Design review of a nanobody against a bacterial acylphosphatase

This site posed a mixed chemical problem. A helix presented a tryptophan and a methionine among positively charged arginines, a neighboring glycine-rich loop offered mostly backbone, and a strand and the chain's end added further nonpolar surface. A binder had to cover the greasy parts while accommodating the charged and polar groups beside them.

Target acylphosphatase: MNAGVKIVVTGVVTGVGFRWFVMRTAEKLGVTGKVRNRFNGSVEIEAEGKRNALEALVGEVRIGPRMASIRGVNVEWVPYEGKFKNFDVAF

Starting nanobody: QVQLQESGGGLVQAGGSLRLSCVASGRTDGLGYSVWFRQAPGKERKFVAAIGDGDAFYAESVKGRFTISRDNAKNTVHLQMNSLKPEDTAVYYCHSEDFRLQEEYWGKGTQVTVSS

Backbone model:
């Protein structure tokens, strides 16, 4: 079953390779979406795909890359809209 | 701190090639991924390619035409751009993350113009 998810990661999570960790993970799981750094130091992820693949993505995001120090991970499940054709990095 | 300097931009006809370079200077031992973004007039800055930790990532629009590479001995990242299209016209920005300081750095950009 296809779903969507919005994830906000807080902590020491920008400048630590988080976006590229997410890109690699999304590619392996076959999900689409985008990831970006925010000026407030958080990382925002929006992804679509099969529900079990998205749950795996959330699990990996809670671990993060080695250099990250994660304070929080906010997960919001949303309806699938089919609005992404690949996984991209946003500005 | 780290300073990034792009070079290699210019005017080229469609179908042509350009090679961009980004030289990092200063305290570079904490740098992780090196990234190219680009910004066309009136558009938001968009991801092009990234390289680090044995991986390379490309935006879908440039796959098969652009190649990112890194020369660690010279602290230089290259973007080889082949089969250029007018849609590739933009200011190209070099971007890096410093994992030790948890900071991001941006160059001032180099203009690429692809004429039909």
């Amino acid at each position: 079953m296809n779903a969507g998810v919005k994830i906000v990661v807080t902590g020491v999570v920008t400048g630590v390779g988080f976006r590229w960790f997410v890109m690699r993970t999304a590619e392996k799981l076959g999900v689409t979406g985008k990831v970006r750094n925010r000026f407030n130091g958080s990382v925002e992820i929006e992804a679509e795909g099969k529900r079990n693949a998205l749950e795996a993505l959330v699990g990996e995001v809670r671990i993060g890359p080695r250099m990250a120090s994660i304070r929080g991970v906010n997960v919001e499940w949303v309806p699938y809209e089919g609005k992404f054709k690949n996984f991209d990095v946003a500005f | 701190q780290v300073q990034l300097q792009e070079s290699g931009g210019g005017l080229v006809q469609a179908g042509g090639s350009l090679r961009l370079s980004c030289v990092a200077s200063g305290r570079t031992d904490g740098l992780g991924y090196s990234v190219w973004f680009r910004q066309a007039p009136g558009k938001e800055r968009k991801f092009v390619a990234a390289i680090g930790d044995g991986d390379a990532f490309y935006a879908e629009s440039v796959k098969g035409r652009f190649t990112i590479s890194r020369d660690n001995a010279k602290n230089t990242v290259h973007l080889q751009m082949n089969s250029l299209k007018p849609e590739d016209t933009a200011v190209y920005y070099c971007h890096s993350e410093d994992f030790r300081l948890q900071e991001e750095y941006w160059g001032k950009g180099t203009q690429v113009t692809v004429s039909s």

All structures and changes in binding described here came from computation, not measurement. Residues are numbered sequentially along each chain, not by an antibody scheme.

At the start, the binder's Y33, V35, F47, A50 and F57 surrounded the target's W20, while its Y33 and D55 engaged the target's R24. Binder CDR3 lay along the target's G15–G17 loop and R19, and the framework residues F37, R45 and W106 covered the target's F91. Each candidate was made from, and compared with, the best design so far, called the incumbent.

Candidate 1. Our calculations indicated that Y33I+F57Y strongly disfavored complex formation. In CDR1, isoleucine still touched the target's W20 but could not supply tyrosine's hydrogen bond to R24. In CDR2, the new tyrosine kept the target's M23 and R24 but lost W20. Either replacement could have been responsible, and neither was kept.

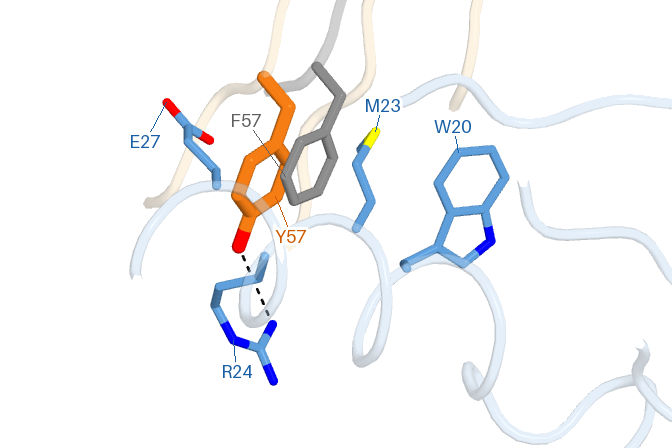
F57Y is shown with the old side chain in gray, the new one in orange and the target's W20, M23, R24 and E27 in blue. These views use one predicted model apiece and draw its polar contacts as dashes; a bond that most other predictions lack is treated as absent in the text.

Candidate 2. Following D98F in CDR3, the complex was predicted to be much less stable. Both side chains only grazed the target's G15, so local contacts did not explain the loss. Elsewhere, binder A50 left the target's W20 and binder E60 approached the like-charged target E27, suggesting an unfavorable shift of the pose.

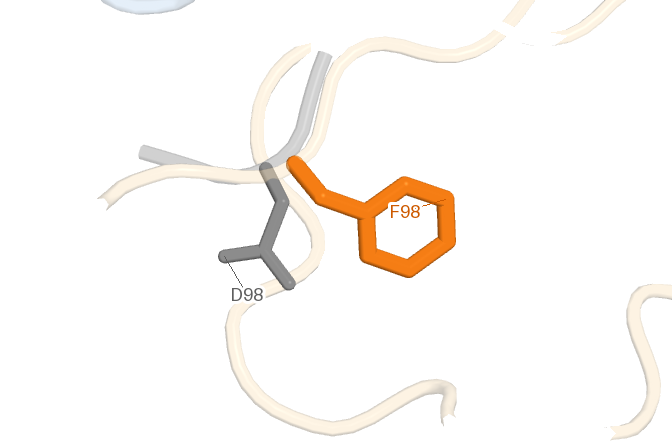
D98F is shown, with no target residue near enough to be drawn.

Candidate 3. The E104S variant was modelled as engaging the target less strongly than the incumbent did. The CDR3 glutamate had hydrogen-bonded to the target's N37, whereas serine made no lasting contact, and binder E97 lost its bonds to the backbone of target G15 and G17. Serine was probably too short to support this edge of the interface.

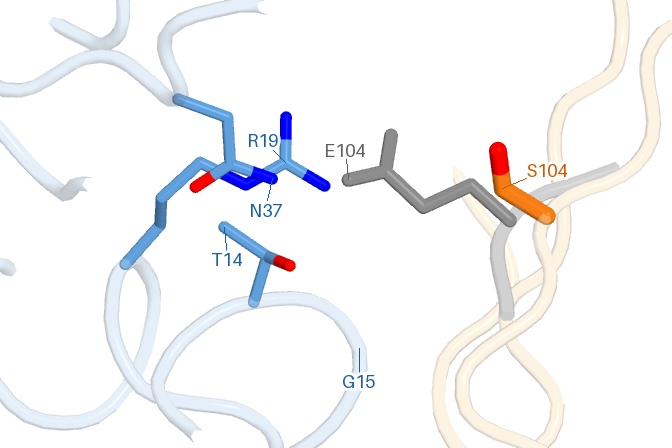
E104S is shown near the target's T14, G15, R19 and N37.

Candidate 4. For D53E+D98N, predicted binding improved relative to the incumbent. In CDR2, D53 had scarcely reached the target's R24, but glutamate, longer by a methylene, formed a salt bridge with it. Binder N98 remained at the fringe of target G15, and binder E104 gained a salt bridge to target R19. The added reach was a plausible cause, although neither replacement was tried alone. This design became the incumbent.

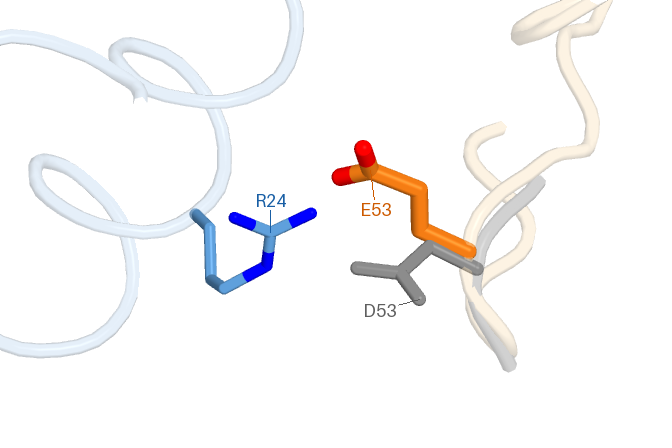
D53E is shown beside the target's R24.

Candidate 5. For Y33L, the model expected binding to fall sharply. Leucine preserved contact with the target's W20 but gave up the hydrogen bond to R24, and binder H95 lost its bond to target R19. Nonpolar bulk alone was apparently insufficient where tyrosine had offered both a flat ring and a hydroxyl.

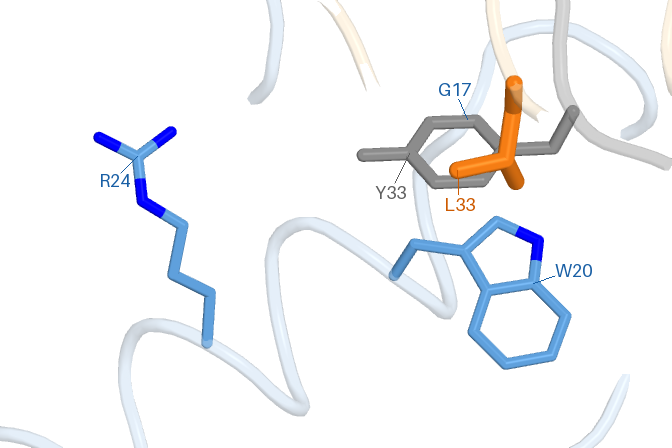
Y33L is shown with the target's G17, W20 and R24.

Candidate 6. Once E104L was made, the binder was predicted to grip the target more tightly than the incumbent did. Glutamate had lain against the target's G15, hydrogen-bonded to its backbone and to N37, and paired with R19. Leucine retained only the contact with G15. Burying a carboxylate means stripping away its water, and those polar bonds may not have repaid the cost. E104L was carried forward alongside D53E+D98N.

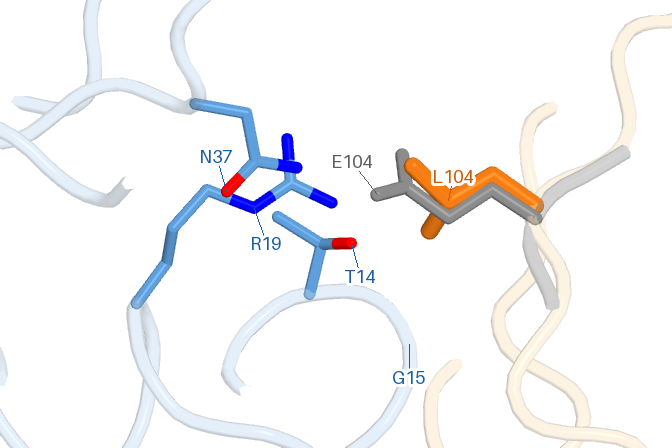
E104L is shown among the target's T14, G15, R19 and N37.

Candidate 7. Calculations indicated that Y33A+F57A heavily disfavored the complex. The original rings had both rested on the target's W20 and engaged R24, with F57 also covering M23. With methyl groups in their place, the model could not position the binder reliably. The loss of aromatic surface was a likely reason, but could not be divided between the positions.

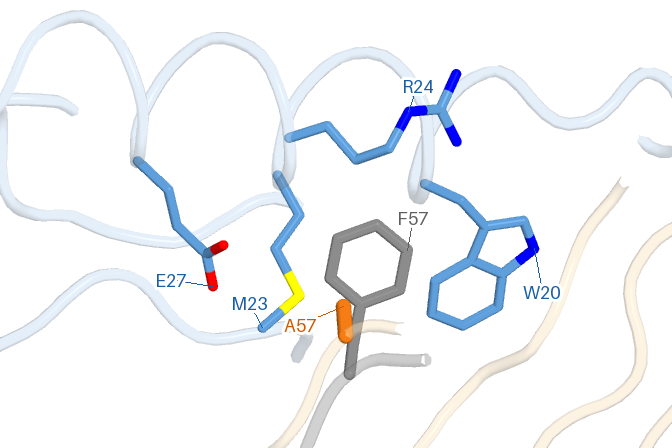
F57A is shown facing the target's W20, M23, R24 and E27.

Candidate 8. With Y33R, the computed complex was far less stable. No dependable binding geometry emerged, so the new contacts were unknown. Arginine would have put a flexible, positive side chain where tyrosine had met the target's W20 and R24, and repulsion from the latter may have compounded the loss of the ring.

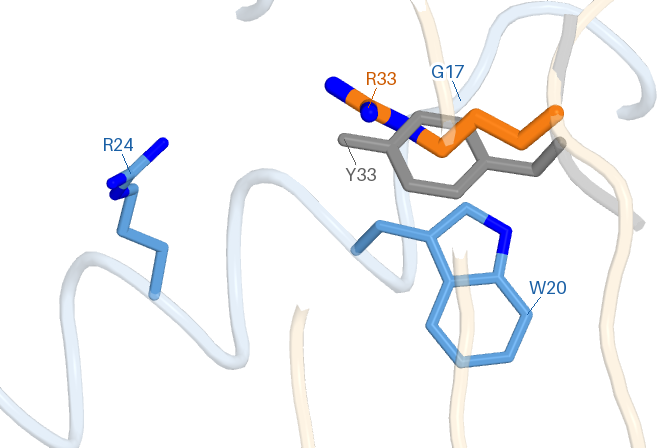
Y33R is shown near the target's G17, W20 and R24.

Candidate 9. The Y33N+D55G variant was expected to engage the target much less strongly than the incumbent did. Asparagine touched the target's W20 but, although polar, did not bond to R24. Glycine in CDR2 removed D55's salt bridge to that same arginine. Together the replacements left R24 with less polar support, which probably contributed to the loss.

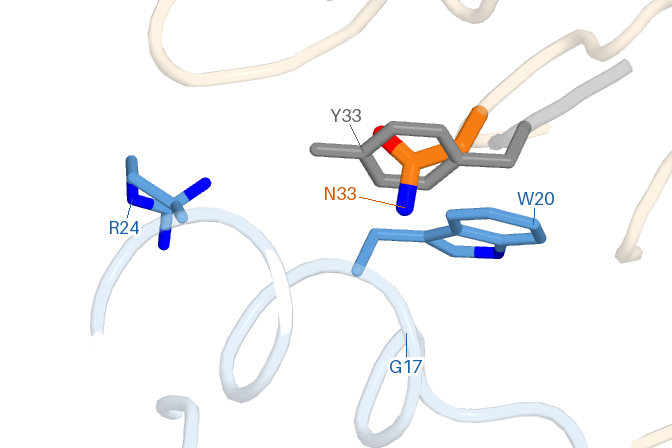
Y33N is shown alongside the target's G17, W20 and R24.

Candidate 10. With F57H, predicted binding deteriorated. Phenylalanine had spanned the target's W20, M23 and R24, while histidine reached only M23 and R24. A smaller, more polar ring seemed a poorer cover for this largely nonpolar stretch of helix.

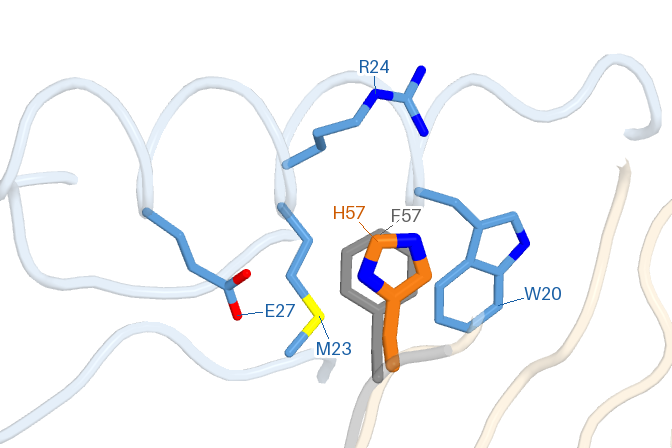
F57H is shown against the target's W20, M23, R24 and E27.

Candidate 11. For F99H, the model expected binding to hold. In CDR3, phenylalanine had lain across the target's G15, V16 and G17. Histidine gave up G15, kept the others and hydrogen-bonded to the backbone of G17. Exposed backbone can satisfy a polar ring, so the new bond may have offset the lost contact. The incumbent retained F99.

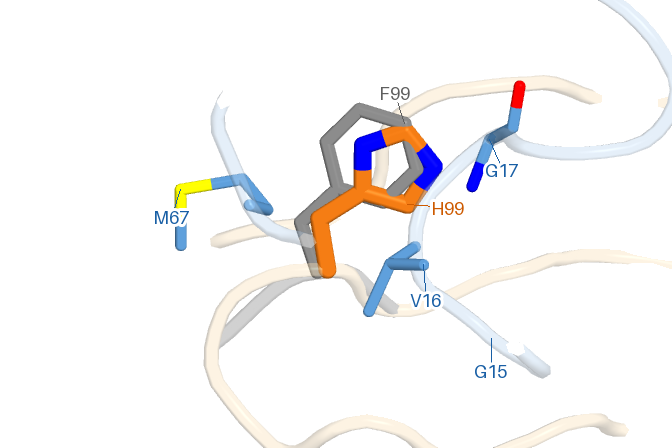
F99H is shown by the target's G15, V16, G17 and M67.

Candidate 12. After F57W, the binder's modelled grip was far looser than the incumbent's. Tryptophan touched the target's W20 and R24 but lost M23. Contacts also moved around it, with binder A50 leaving target W20 and binder F47 leaving target V89. The larger ring apparently could not fit without displacing its neighbors.

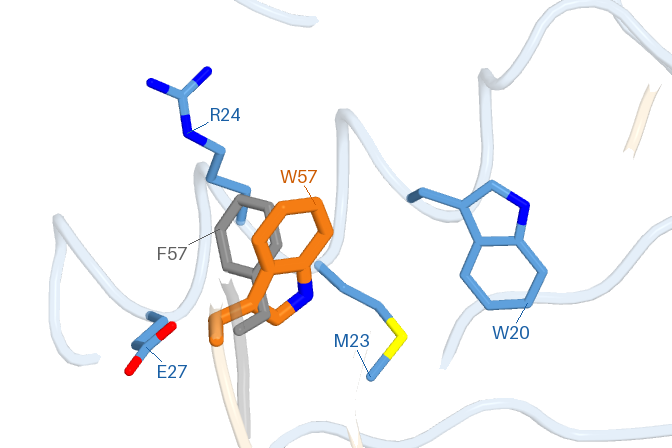
F57W is shown with the target's W20, M23, R24 and E27, the old binder being laid onto the new pose.

Candidate 13. Our calculations indicated that E97D+Q102R was roughly neutral toward complex formation. In CDR3, the shorter aspartate still touched the target's G15 but lost the salt bridge to R19 and the hydrogen bonds to W20 and the G17 backbone. Arginine kept glutamine's contacts with target V12 and V16 and added a bond to the M67 backbone. The replacements may have offset each other, or each may have mattered little. Neither was adopted.

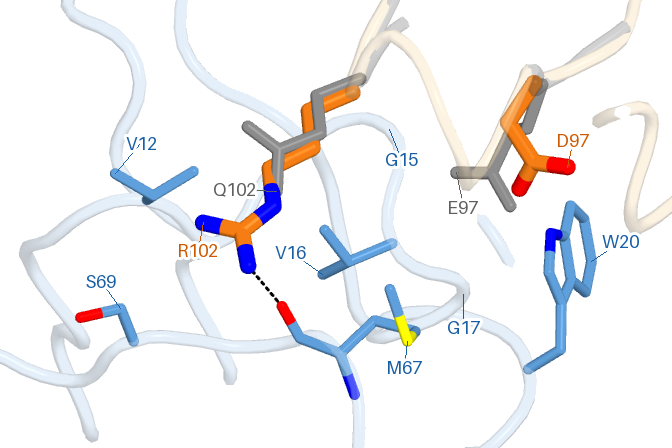
Q102R and E97D are shown with target residues including V12, G15, G17, W20 and M67.

Candidate 14. Following L104F, the complex was predicted to be much less stable. Leucine had sat against the target's G15, whereas phenylalanine touched T14 instead. The position seemed to depend on shape as well as hydrophobicity, with the rigid ring unable to settle where leucine had.

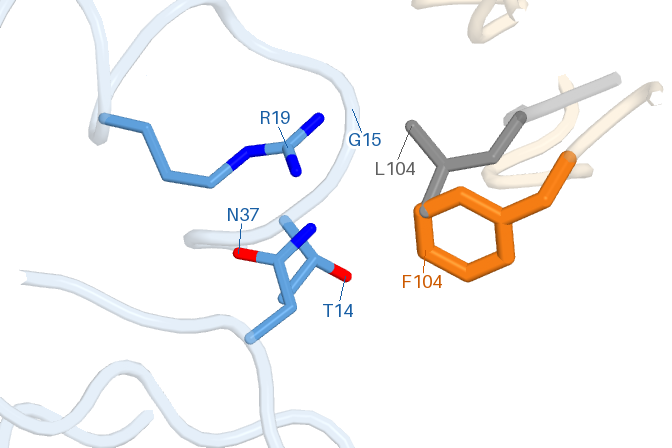
L104F is shown near the target's T14, G15, R19 and N37.

Candidate 15. The F99L+L104E variant engaged the target far less strongly than the incumbent in the model. Leucine at 99 kept the target's V16 but uncovered G15 and G17. Glutamate at 104 recovered its bonds to target R19 and N37 but did not rest on G15. This reversed the replacement favored in candidate 6, so the loss could not be assigned to F99L alone.

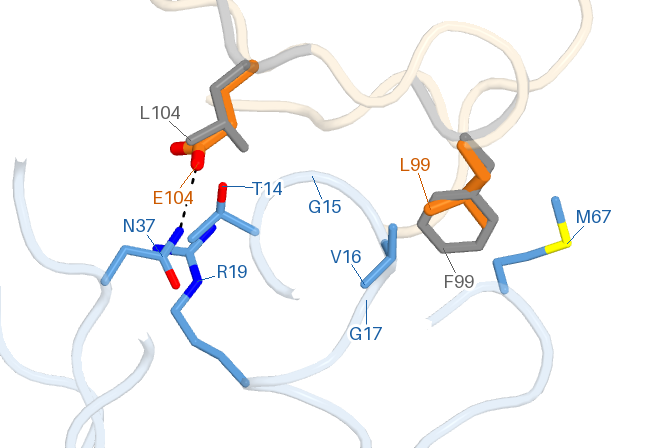
F99L and L104E are shown around the target's T14–G17 loop, R19, N37 and M67.

Candidate 16. For F57Y alone, computed binding deteriorated relative to the incumbent. Tyrosine retained the contacts with the target's W20, M23 and R24 and added a hydrogen bond to R24, so the contacts did not account for the result. One possibility was that partly burying the hydroxyl cost more than its bond returned.

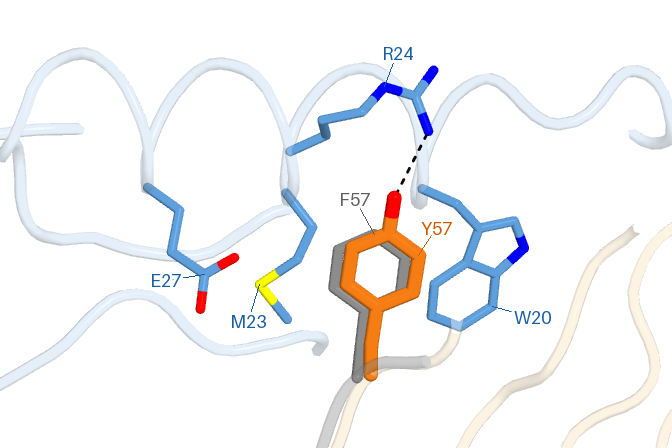
F57Y is shown beside the target's W20, M23, R24 and E27.

Candidate 17. For D55G+L104D, the model expected a steep fall in binding. Glycine forfeited the salt bridge to the target's R24, and aspartate lost leucine's contact with target G15 without finding a stable partner. Binder Y33 also lost its bond to R24, and binder F47 left target W20. Separate parts of the interface had changed together, so neither replacement could be singled out.

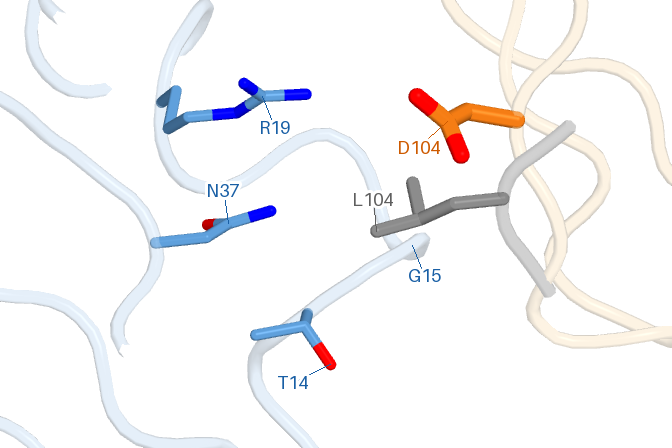
L104D is shown near the target's T14, G15, R19 and N37.

Candidate 18. Once E97L was made, the predicted grip was far looser than the incumbent's, and the model found no trustworthy placement for the binder. Glutamate had touched the target's G15, paired with R19 and hydrogen-bonded to W20 and the G17 backbone. Leucine could satisfy none of those polar groups. Since aspartate had been tolerated alongside Q102R, an acidic or polar side chain may have mattered more than the exact bonds.

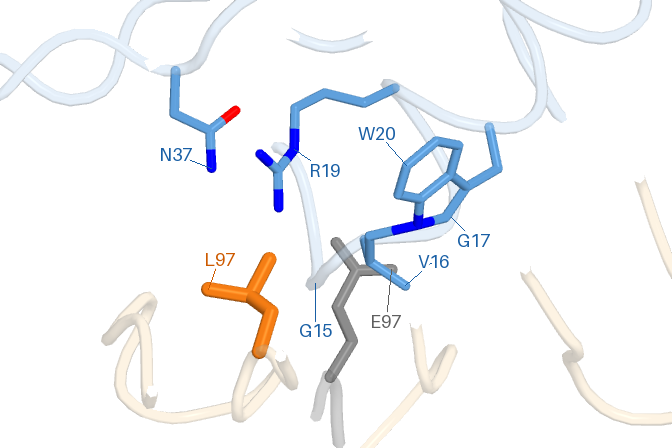
E97L is shown among the target's G15, V16, G17, R19, W20 and N37.

The best design overall was candidate 6, carrying D53E+D98N+E104L. Its interface was modelled with confidence, and its predicted binding was far better than that of the starting nanobody.

Final nanobody: QVQLQESGGGLVQAGGSLRLSCVASGRTDGLGYSVWFRQAPGKERKFVAAIGEGDAFYAESVKGRFTISRDNAKNTVHLQMNSLKPEDTAVYYCHSENFRLQELYWGKGTQVTVSS

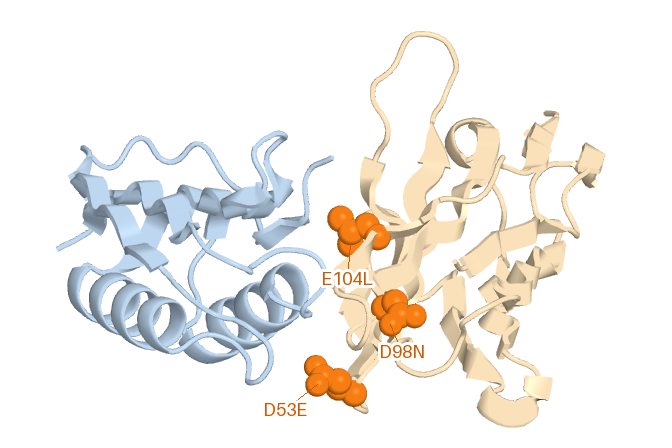
The whole final complex is shown with the target in pale blue, the binder in pale orange and the side chains that differ from the start as orange spheres.

On the target's helix, the predictions favored tyrosine at binder position 33, covering W20 and bonding to R24, and phenylalanine at 57, spanning W20, M23 and R24. Every candidate that altered either position fared worse. They also favored acids at binder positions 53 and 55 around the target's R24, although both were changed only in combination. The framework contacts with the target's F91 remained in the final design, but those binder residues were never varied.

Along the target's glycine-rich loop, the predictions favored an acid at binder position 97 near R19, a phenylalanine or histidine ring at 99, and leucine at 104 against G15. They argued against leucine at 97, phenylalanine at 98 or 104, and serine or an acid at 104. Added polar bonds did not reliably help: this target's modelled preference was for nonpolar side chains of the right size and shape, with acids at selected positions facing its arginines.